Client: The target is a probable molybdenum cofactor guanylyltransferase from Flavobacteriaceae.

Target sequence: MNNEENITGIILAGGKSSRMGSDKGLLVYNNKTFVEHIIEAMQPLVSEIIIVSNTKDYDQFAHKRVEDIIPDSGPIAGIHTGLTHSNTPSNFVVSCDVPLINRLLLEKLSLQDKEIYDVVQFEDNGKTIPLIALYKKRCAKKCIELLDANEKRLRKLVSALEVKTISILEKERVLVANINTVDDFKVIKNAVNH

Starting nanobody: EVQLLESGGGEVQPGGSLRLSCAASGFTLDFYRMSWYRQAPGKQREWVSEIVFDEITNYAESVKGRFTISRDNAKNTLYLQMSSLRAEDTAVYYCAKRSKDLDSPDVEHWGQGTLVTVKP

Co-folded model of the target and the binder:
């Protein structure tokens, strides 16, 4: 009996011009880029990976890259683009900001997925994490409705959908950490080493 | 006061090697995102390499495999080891202290630059 699920992994790797500096998703940790760490976490769980980015630098990873249809329009536009190009009902959406995510945590999202949910996301002490989440492809319609109304806030997308929220464990907090600054990474590096 | 002083530039034959140094003062180098940029005559300044923390490095595609960025925290000094140099590597090389925000393209402080000339 085949129990495979067809899930697409969507990586939001928005990019600034590399002429003025490196893209965050291409920064290297433990001999792999942030994006490569996320690919490794997703790959056992998905049938296809799509990287949403406007820079060709991500073409080096041998996965489909798609450009934002509406550039510079925030995470709703990235989600819309990824879901539009996906061929599966259920999709992981992961930001390149979270390079420590692992397979087991992502698997928790798919285990909680049901047809009635548009989104399955994590939360940590009341703070939701909508860019480590599972989205149904049908969410693309709500994305474009909000973008047409000039709404860019991800919170507005998620609040308009049927959402299942899963609490993370304290020991899992490091896995969902956003790496936005030098200080963010230093804290996470110390936690991982012990 | 933050200062960045580059050295180690000079003339070199194609295929040769140089090691650039950037002596930092006014801050502790190892807590910051540090980069090398270069500017050839008549061209825009371009990013070459960066080091974030001890282990996170990245390189422009044109120099990957030939250049190595590193730092010596005891000397508060950033390095760029350049190997297999080519004519197109001729430029003024600048050390840069970057914003701690990993998404920001901003440079907070520039060095004065050091000239690298690759001649046949």
């Amino acid at each position: 009996m085949n129990n495979e699920e067809n899930i697409t992994g969507i990586i939001l790797a928005g990019g600034k011009s590399s002429r003025m500096g490196s893209d965050k998703g291409l920064l290297v940790y433990n001999n792999k880029t942030f994006v490569e760490h996320i690919i490794e976490a997703m790959q056992p769980l998905v049938s296809e990976i799509i990287i949403v980015s406007n820079t060709k630098d991500y073409d080096q990873f041998a996965h489909k890259r798609v450009e934002d249809i509406i550039p510079d329009s925030g995470p709703i536009a990235g989600i819309h683009t990824g879901l539009t190009h996906s061929n599966t009902p259920s999709n992981f959406v992961v930001s390149c900001d979270v390079p420590l995510i692992n397979r087991l945590l992502l698997e928790k999202l798919s285990l909680q997925d049901k047809e009635i949910y548009d989104v399955v996301q994590f939360e940590d002490n009341g703070k939701t994490i909508p860019l480590i989440a599972l989205y149904k492809k049908r969410c693309a319609k709500k994305c474009i409705e909000l973008l047409d109304a000039n709404e860019k806030r991800l919170r507005k997308l998620v609040s308009a959908l049927e959402v299942k929220t899963i609490s993370i464990l304290e020991k899992e907090r490091v896995l969902v950490a956003n790496i936005n600054t030098v200080d963010d990474f230093k804290v996470i590096k110390n936690a991982v080493n012990h | 006061e933050v200062q960045l002083l580059e050295s180690g530039g000079g003339e070199v034959q194609p295929g040769g090697s140089l090691r650039l140094s950037c002596a930092a003062s006014g801050f502790t180098l190892d807590f910051y995102r540090m980069s090398w940029y270069r500017q050839a005559p008549g061209k825009q300044r371009e990013w070459v390499s960066e080091i974030v923390f001890d282990e996170i490095t990245n390189y422009a595609e044109s120099v990957k495999g030939r250049f190595t960025i590193s730092r010596d925290n005891a000397k508060n000094t950033l390095y760029l080891q350049m190997s297999s140099l080519r004519a197109e590597d001729t430029a003024v090389y600048y050390c840069a202290k970057r914003s701690k925000d990993l998404d920001s393209p901003d440079v907070e402080h520039w060095g004065q630059g050091t000239l690298v000339t690759v001649k046949p």

Consultant: All structures and outcomes here come from computation, not from experiment.

Client: Numbering each chain sequentially, what does Leu102Tyr do in the binder's CDR3?

Consultant: Predicted affinity falls. Leu102 rests against the target's Leu27, Ile179, Asn180 and Thr181, and forms a backbone-to-backbone hydrogen bond with Asn180. The tyrosine candidate has no reliable pose, so I can only infer that its ring is too bulky. The starting sequence remains the working design.

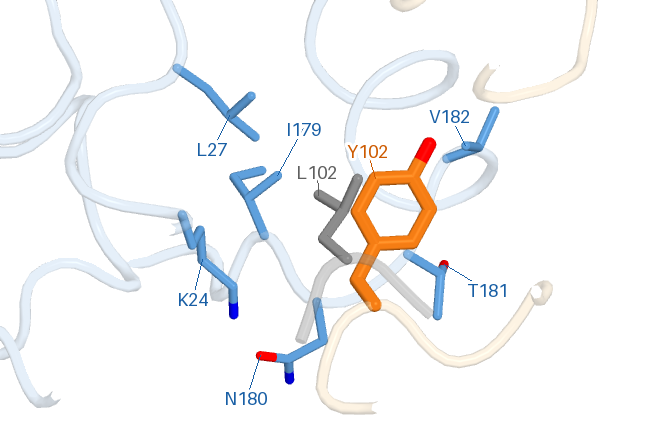
Leu102Tyr laid onto the starting pose near target Leu27 and Asn180, with the old side chain gray, the new one orange and target residues blue. Here and below, any dashes link polar atoms that lie close in one sampled model; the discussion ignores those that don't recur across predictions.

Client: What about Phe53Gly in CDR2?

Consultant: Predicted affinity holds about level, so it is not kept. Phe53 lies against the target's helical Val182 and Phe185, whereas glycine only grazes Val182. New contacts elsewhere, including a salt bridge from binder Asp30 to target Lys186, may offset the lost packing.

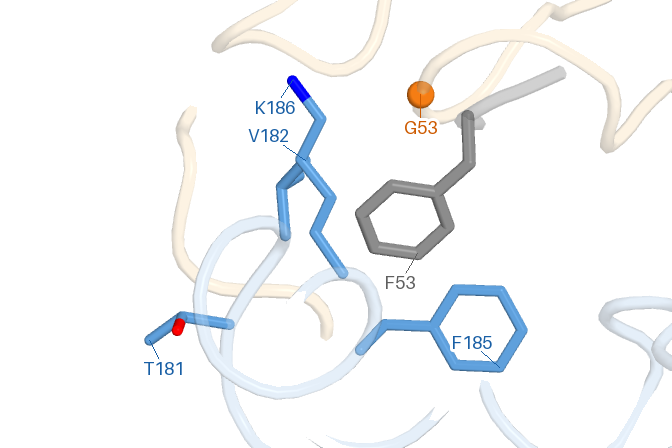
Phe53Gly beside target Val182, Phe185 and Lys186.

Client: And Phe31Asp/Phe53Leu?

Consultant: Predicted affinity rises, and this becomes the working design. In CDR1, Phe31 merely leans on target Lys186, while aspartate pairs with its positive charge. Leu53 keeps a hydrophobic contact with target Phe185 and trades Val182 for Lys186 and Lys189. Both changes plausibly suit this helix, but neither can be credited alone.

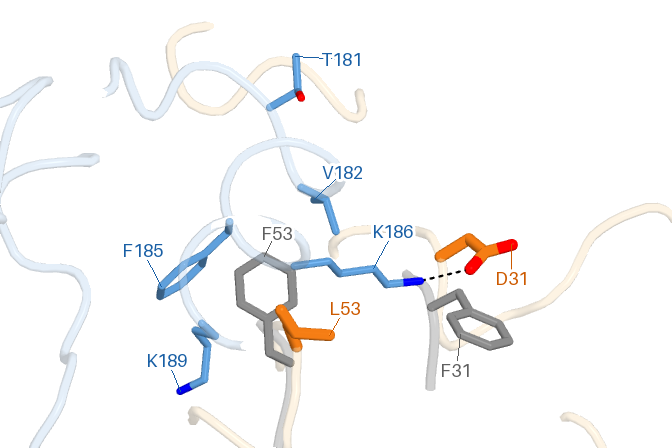
Phe31Asp/Phe53Leu with target Val182, Phe185, Lys186 and Lys189.

Client: How does Asp101Glu/Leu102Pro fare in CDR3?

Consultant: Predicted affinity falls sharply, and the binder cannot be placed with confidence. Asp101 only brushes the target, but Leu102 supplies both packing and the backbone bond to target Asn180. Proline lacks an amide hydrogen and constrains the loop, so it could disrupt both, though the glutamate may contribute.

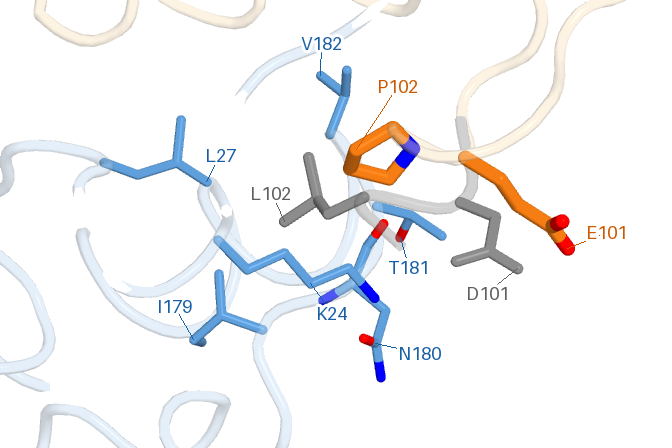
Asp101Glu/Leu102Pro near target Lys24, Leu27, Asn180 and Thr181.

Client: What does Leu102Asn do by itself?

Consultant: It brings a large fall in predicted affinity, with no trustworthy pose. Asparagine is close to leucine in size but polar, which suggests that the site beside target Leu27 needs a hydrophobic group as well as a fit.

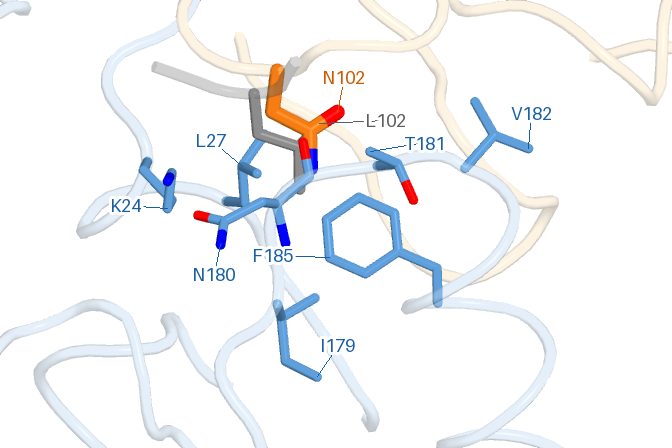
Leu102Asn among target Leu27, Ile179 and Asn180.

Client: And Lys100Tyr, in the same loop?

Consultant: Predicted affinity falls steeply. Lys100 forms a salt bridge with target Asp183 and a main-chain hydrogen bond with target Val182. Tyrosine's contacts are uncertain, but a neutral ring cannot replace that charge pair, which may explain the loss.

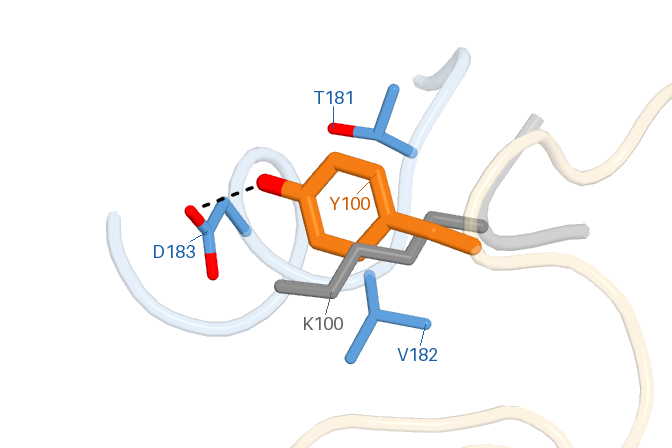
Lys100Tyr beside target Thr181, Val182 and Asp183.

Client: What happens with Leu102Tyr on the current working design?

Consultant: Again predicted affinity falls. Leucine here touches target Lys24, Leu27, Asn180 and Thr181, and tyrosine yields no dependable arrangement. The same result in both backgrounds suggests a local preference for a compact aliphatic side chain.

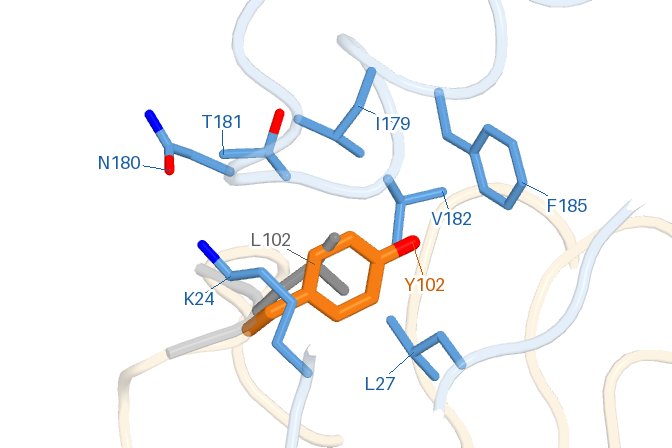
Leu102Tyr with target Lys24, Leu27, Asn180 and Phe185.

Client: What about Asp101Asn?

Consultant: Predicted affinity is essentially unchanged, and aspartate stays. Either residue just skims target Asn180 and Thr181, so the charge at this position seems to matter little.

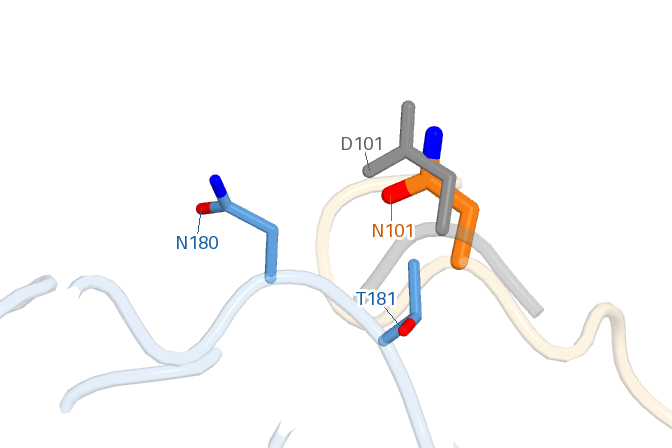
Asp101Asn next to target Asn180 and Thr181.

Client: And Lys100Met?

Consultant: This candidate's predicted affinity falls, and its pose is unresolved. Methionine is long and flexible like lysine, but cannot form the salt bridge to target Asp183. Together with the tyrosine result, that suggests the charge matters.

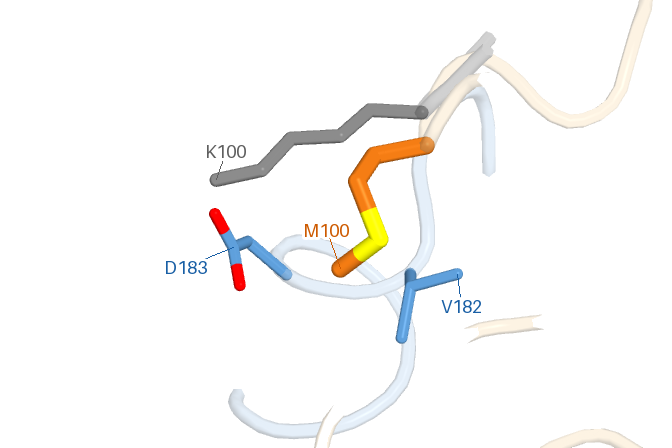
Lys100Met by target Val182 and Asp183.

Client: How does Asp103Gly compare?

Consultant: There is no appreciable change in predicted affinity, so the working design stands. Asp103 pairs with target Lys24 but also sits near the negative charge of target Asp97. Glycine makes almost no contact, so losing an attraction and a repulsion together may cancel out.

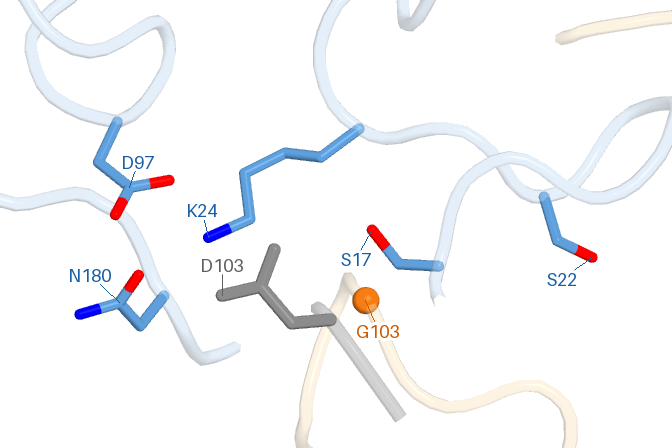
Asp103Gly near target Lys24, Asp97 and Asn180.

Client: Further along CDR3, what does Pro105Tyr do?

Consultant: Predicted affinity rises, and the substitution is carried forward. Proline rests on target Met20, while tyrosine lies against Ser18 and hydrogen-bonds to the backbone of Lys16 in the same loop. In the binder's framework, Trp47 gains a backbone bond with target Arg19, and Trp110 meets Met20. Some contacts go, including the bond from binder Glu50 to target Ser22, but the broader hold on this loop appears to outweigh them.

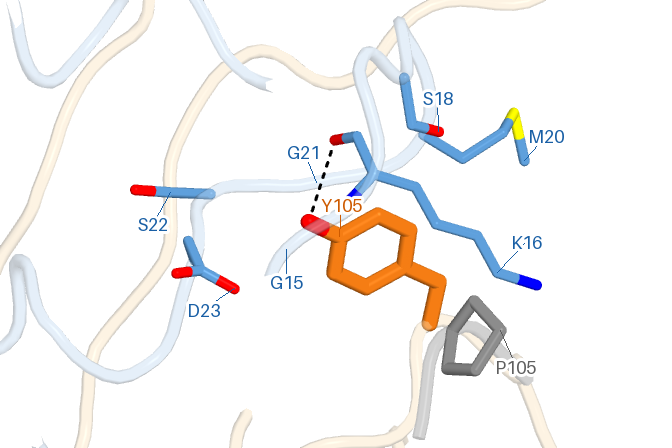
Pro105Tyr with target Lys16, Ser18 and Met20.

Client: And Asn58Gly in CDR2?

Consultant: Predicted affinity rises greatly, making this the working design. The local contacts do not explain it: asparagine hydrogen-bonds to target Ser22, and glycine hardly reaches target Leu27. Elsewhere, binder Glu55 gains packing on target Phe185 and binder Ile56 on target Phe34, while other contacts, including Asp30's salt bridge to target Lys186, disappear. Glycine may let CDR2 settle differently.

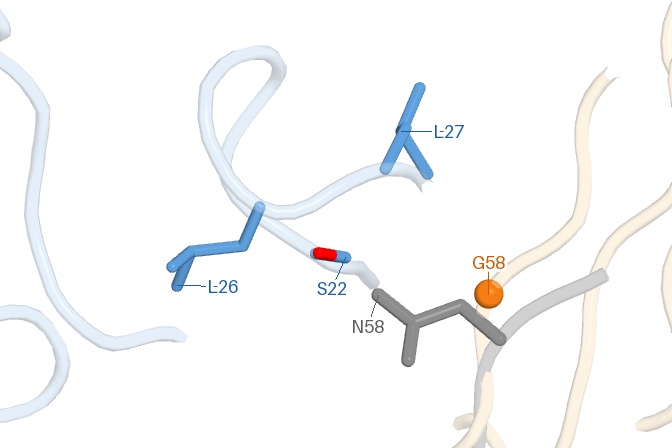
Asn58Gly beside target Ser22, Leu26 and Leu27.

Client: What comes of Val52Ile/Leu53Arg?

Consultant: A large fall in predicted affinity. Ile52 keeps valine's contact with target Val182 and adds Phe185, but Arg53 loses leucine's contact with Phe185 and stays against target Lys186. The packing just gained by binder Glu55 and Ile56 also goes. A positive charge beside lysine could be responsible, as could crowding by isoleucine.

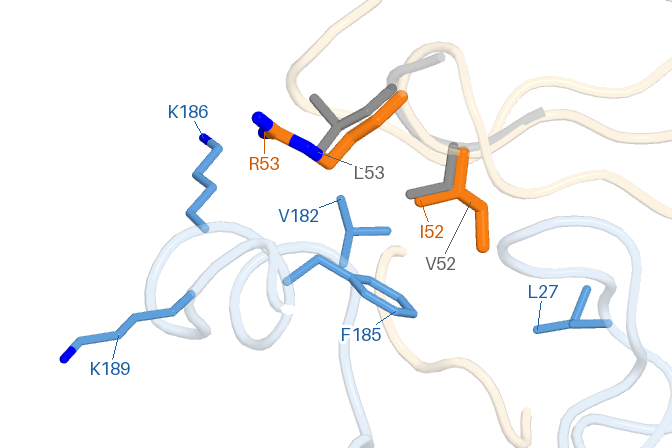
Val52Ile/Leu53Arg with target Val182, Phe185, Lys186 and Lys189.

Client: What about Tyr105Ser?

Consultant: Predicted affinity falls a long way. In the working design, tyrosine spreads over target Lys16, Ser18, Met20 and Gly21 and bonds to the Lys16 backbone. Serine only grazes Lys16 and Met20, so a hydroxyl apparently does little without the ring's reach and surface.

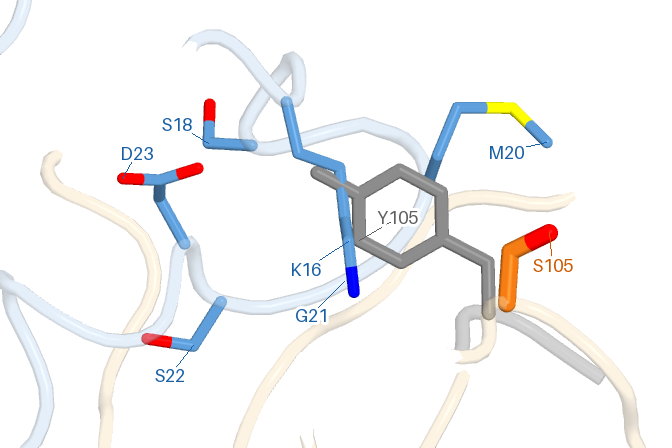
Tyr105Ser near target Lys16, Ser18, Met20 and Gly21.

Client: And Arg98Trp/Tyr105Lys?

Consultant: Here too, predicted affinity falls sharply. Trp98 covers target Met20 and Gly21, where arginine scarcely reaches Met20. Lys105 keeps a bond to the target's Lys16 backbone, and adds one to Ser18 and a salt bridge to Asp23. However, tyrosine's packing is gone, as are binder Trp47's contacts with target Arg19 and Met20. Those losses may outweigh the gains, though the two substitutions cannot be separated.

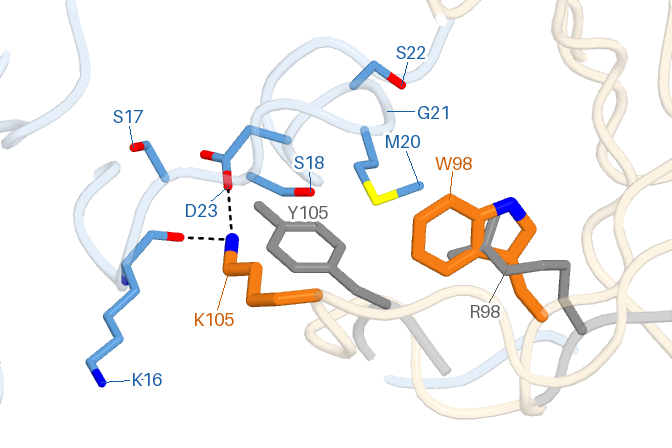
Arg98Trp/Tyr105Lys with target Lys16, Met20, Gly21 and Asp23.

Client: How does Arg98Tyr/Lys100Arg do?

Consultant: Predicted affinity falls heavily, with no credible pose to inspect. Arginine retains the charge that Lys100 offers target Asp183, so either lysine's shape also matters or Tyr98 is poorly tolerated near target Met20, or both.

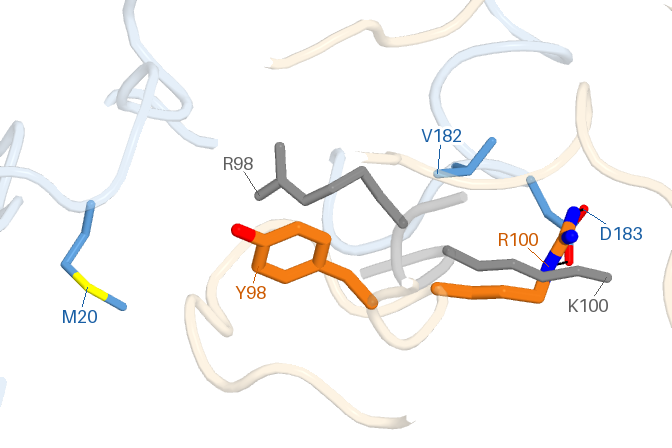
Arg98Tyr/Lys100Arg near target Met20, Val182 and Asp183.

Client: And Asp30Tyr/Glu55Tyr, across CDR1 and CDR2?

Consultant: With this pair, predicted affinity falls. Position 30 swaps its backbone bond to target Lys186 for packing there and a hydrogen bond to target Lys189. Tyr55 still touches the target's Tyr29 and Lys189 and adds Val192, but gives up glutamate's Phe185 contact and Lys189 salt bridge. That lost charge pair is a plausible cause, though it is not isolated.

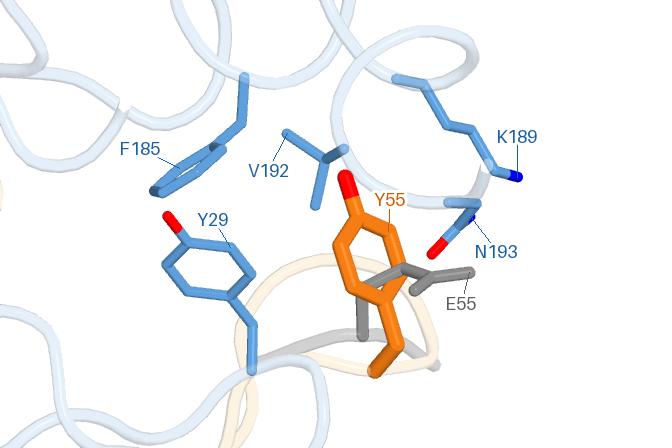
Glu55Tyr with target Tyr29, Phe185, Lys189 and Val192.

Client: Which candidate is best overall?

Consultant: The one carrying Phe31Asp/Phe53Leu/Asn58Gly/Pro105Tyr, whose predicted affinity is far above the start's and whose interface is confidently modelled.

Its sequence: EVQLLESGGGEVQPGGSLRLSCAASGFTLDDYRMSWYRQAPGKQREWVSEIVLDEITGYAESVKGRFTISRDNAKNTLYLQMSSLRAEDTAVYYCAKRSKDLDSYDVEHWGQGTLVTVKP

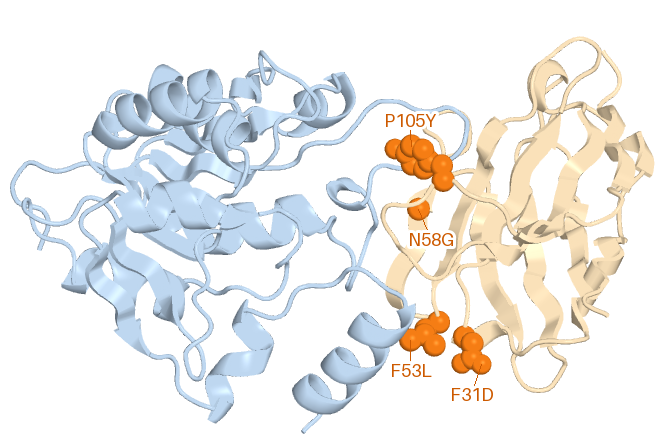
The whole final complex, with the target pale blue, the binder pale orange and side chains that differ from the start as orange spheres.

Client: So what does this target want from a binder?

Consultant: In CDR3, the predictions favor lysine at 100 facing target Asp183, a compact hydrophobic leucine at 102 against target Ile179 to Thr181, and tyrosine at 105 across the target loop from Lys16 to Gly21. The binder's framework aromatics Tyr37, Trp47 and Trp110 also meet that loop, at Met20.

Along the target helix bearing Phe185, Lys186 and Lys189, they favor hydrophobic binder residues at 53 and 56, with acidic ones at 31 and 55, though that evidence comes from contacts and paired substitutions. Glycine is strongly preferred to asparagine at 58, while 101 and 103 tolerate losing their charge.

They disfavor aromatic or polar replacements at 102, neutral ones at 100 and losing the ring at 105. Less certainly, they argue against proline at 102 and a positive charge at 53.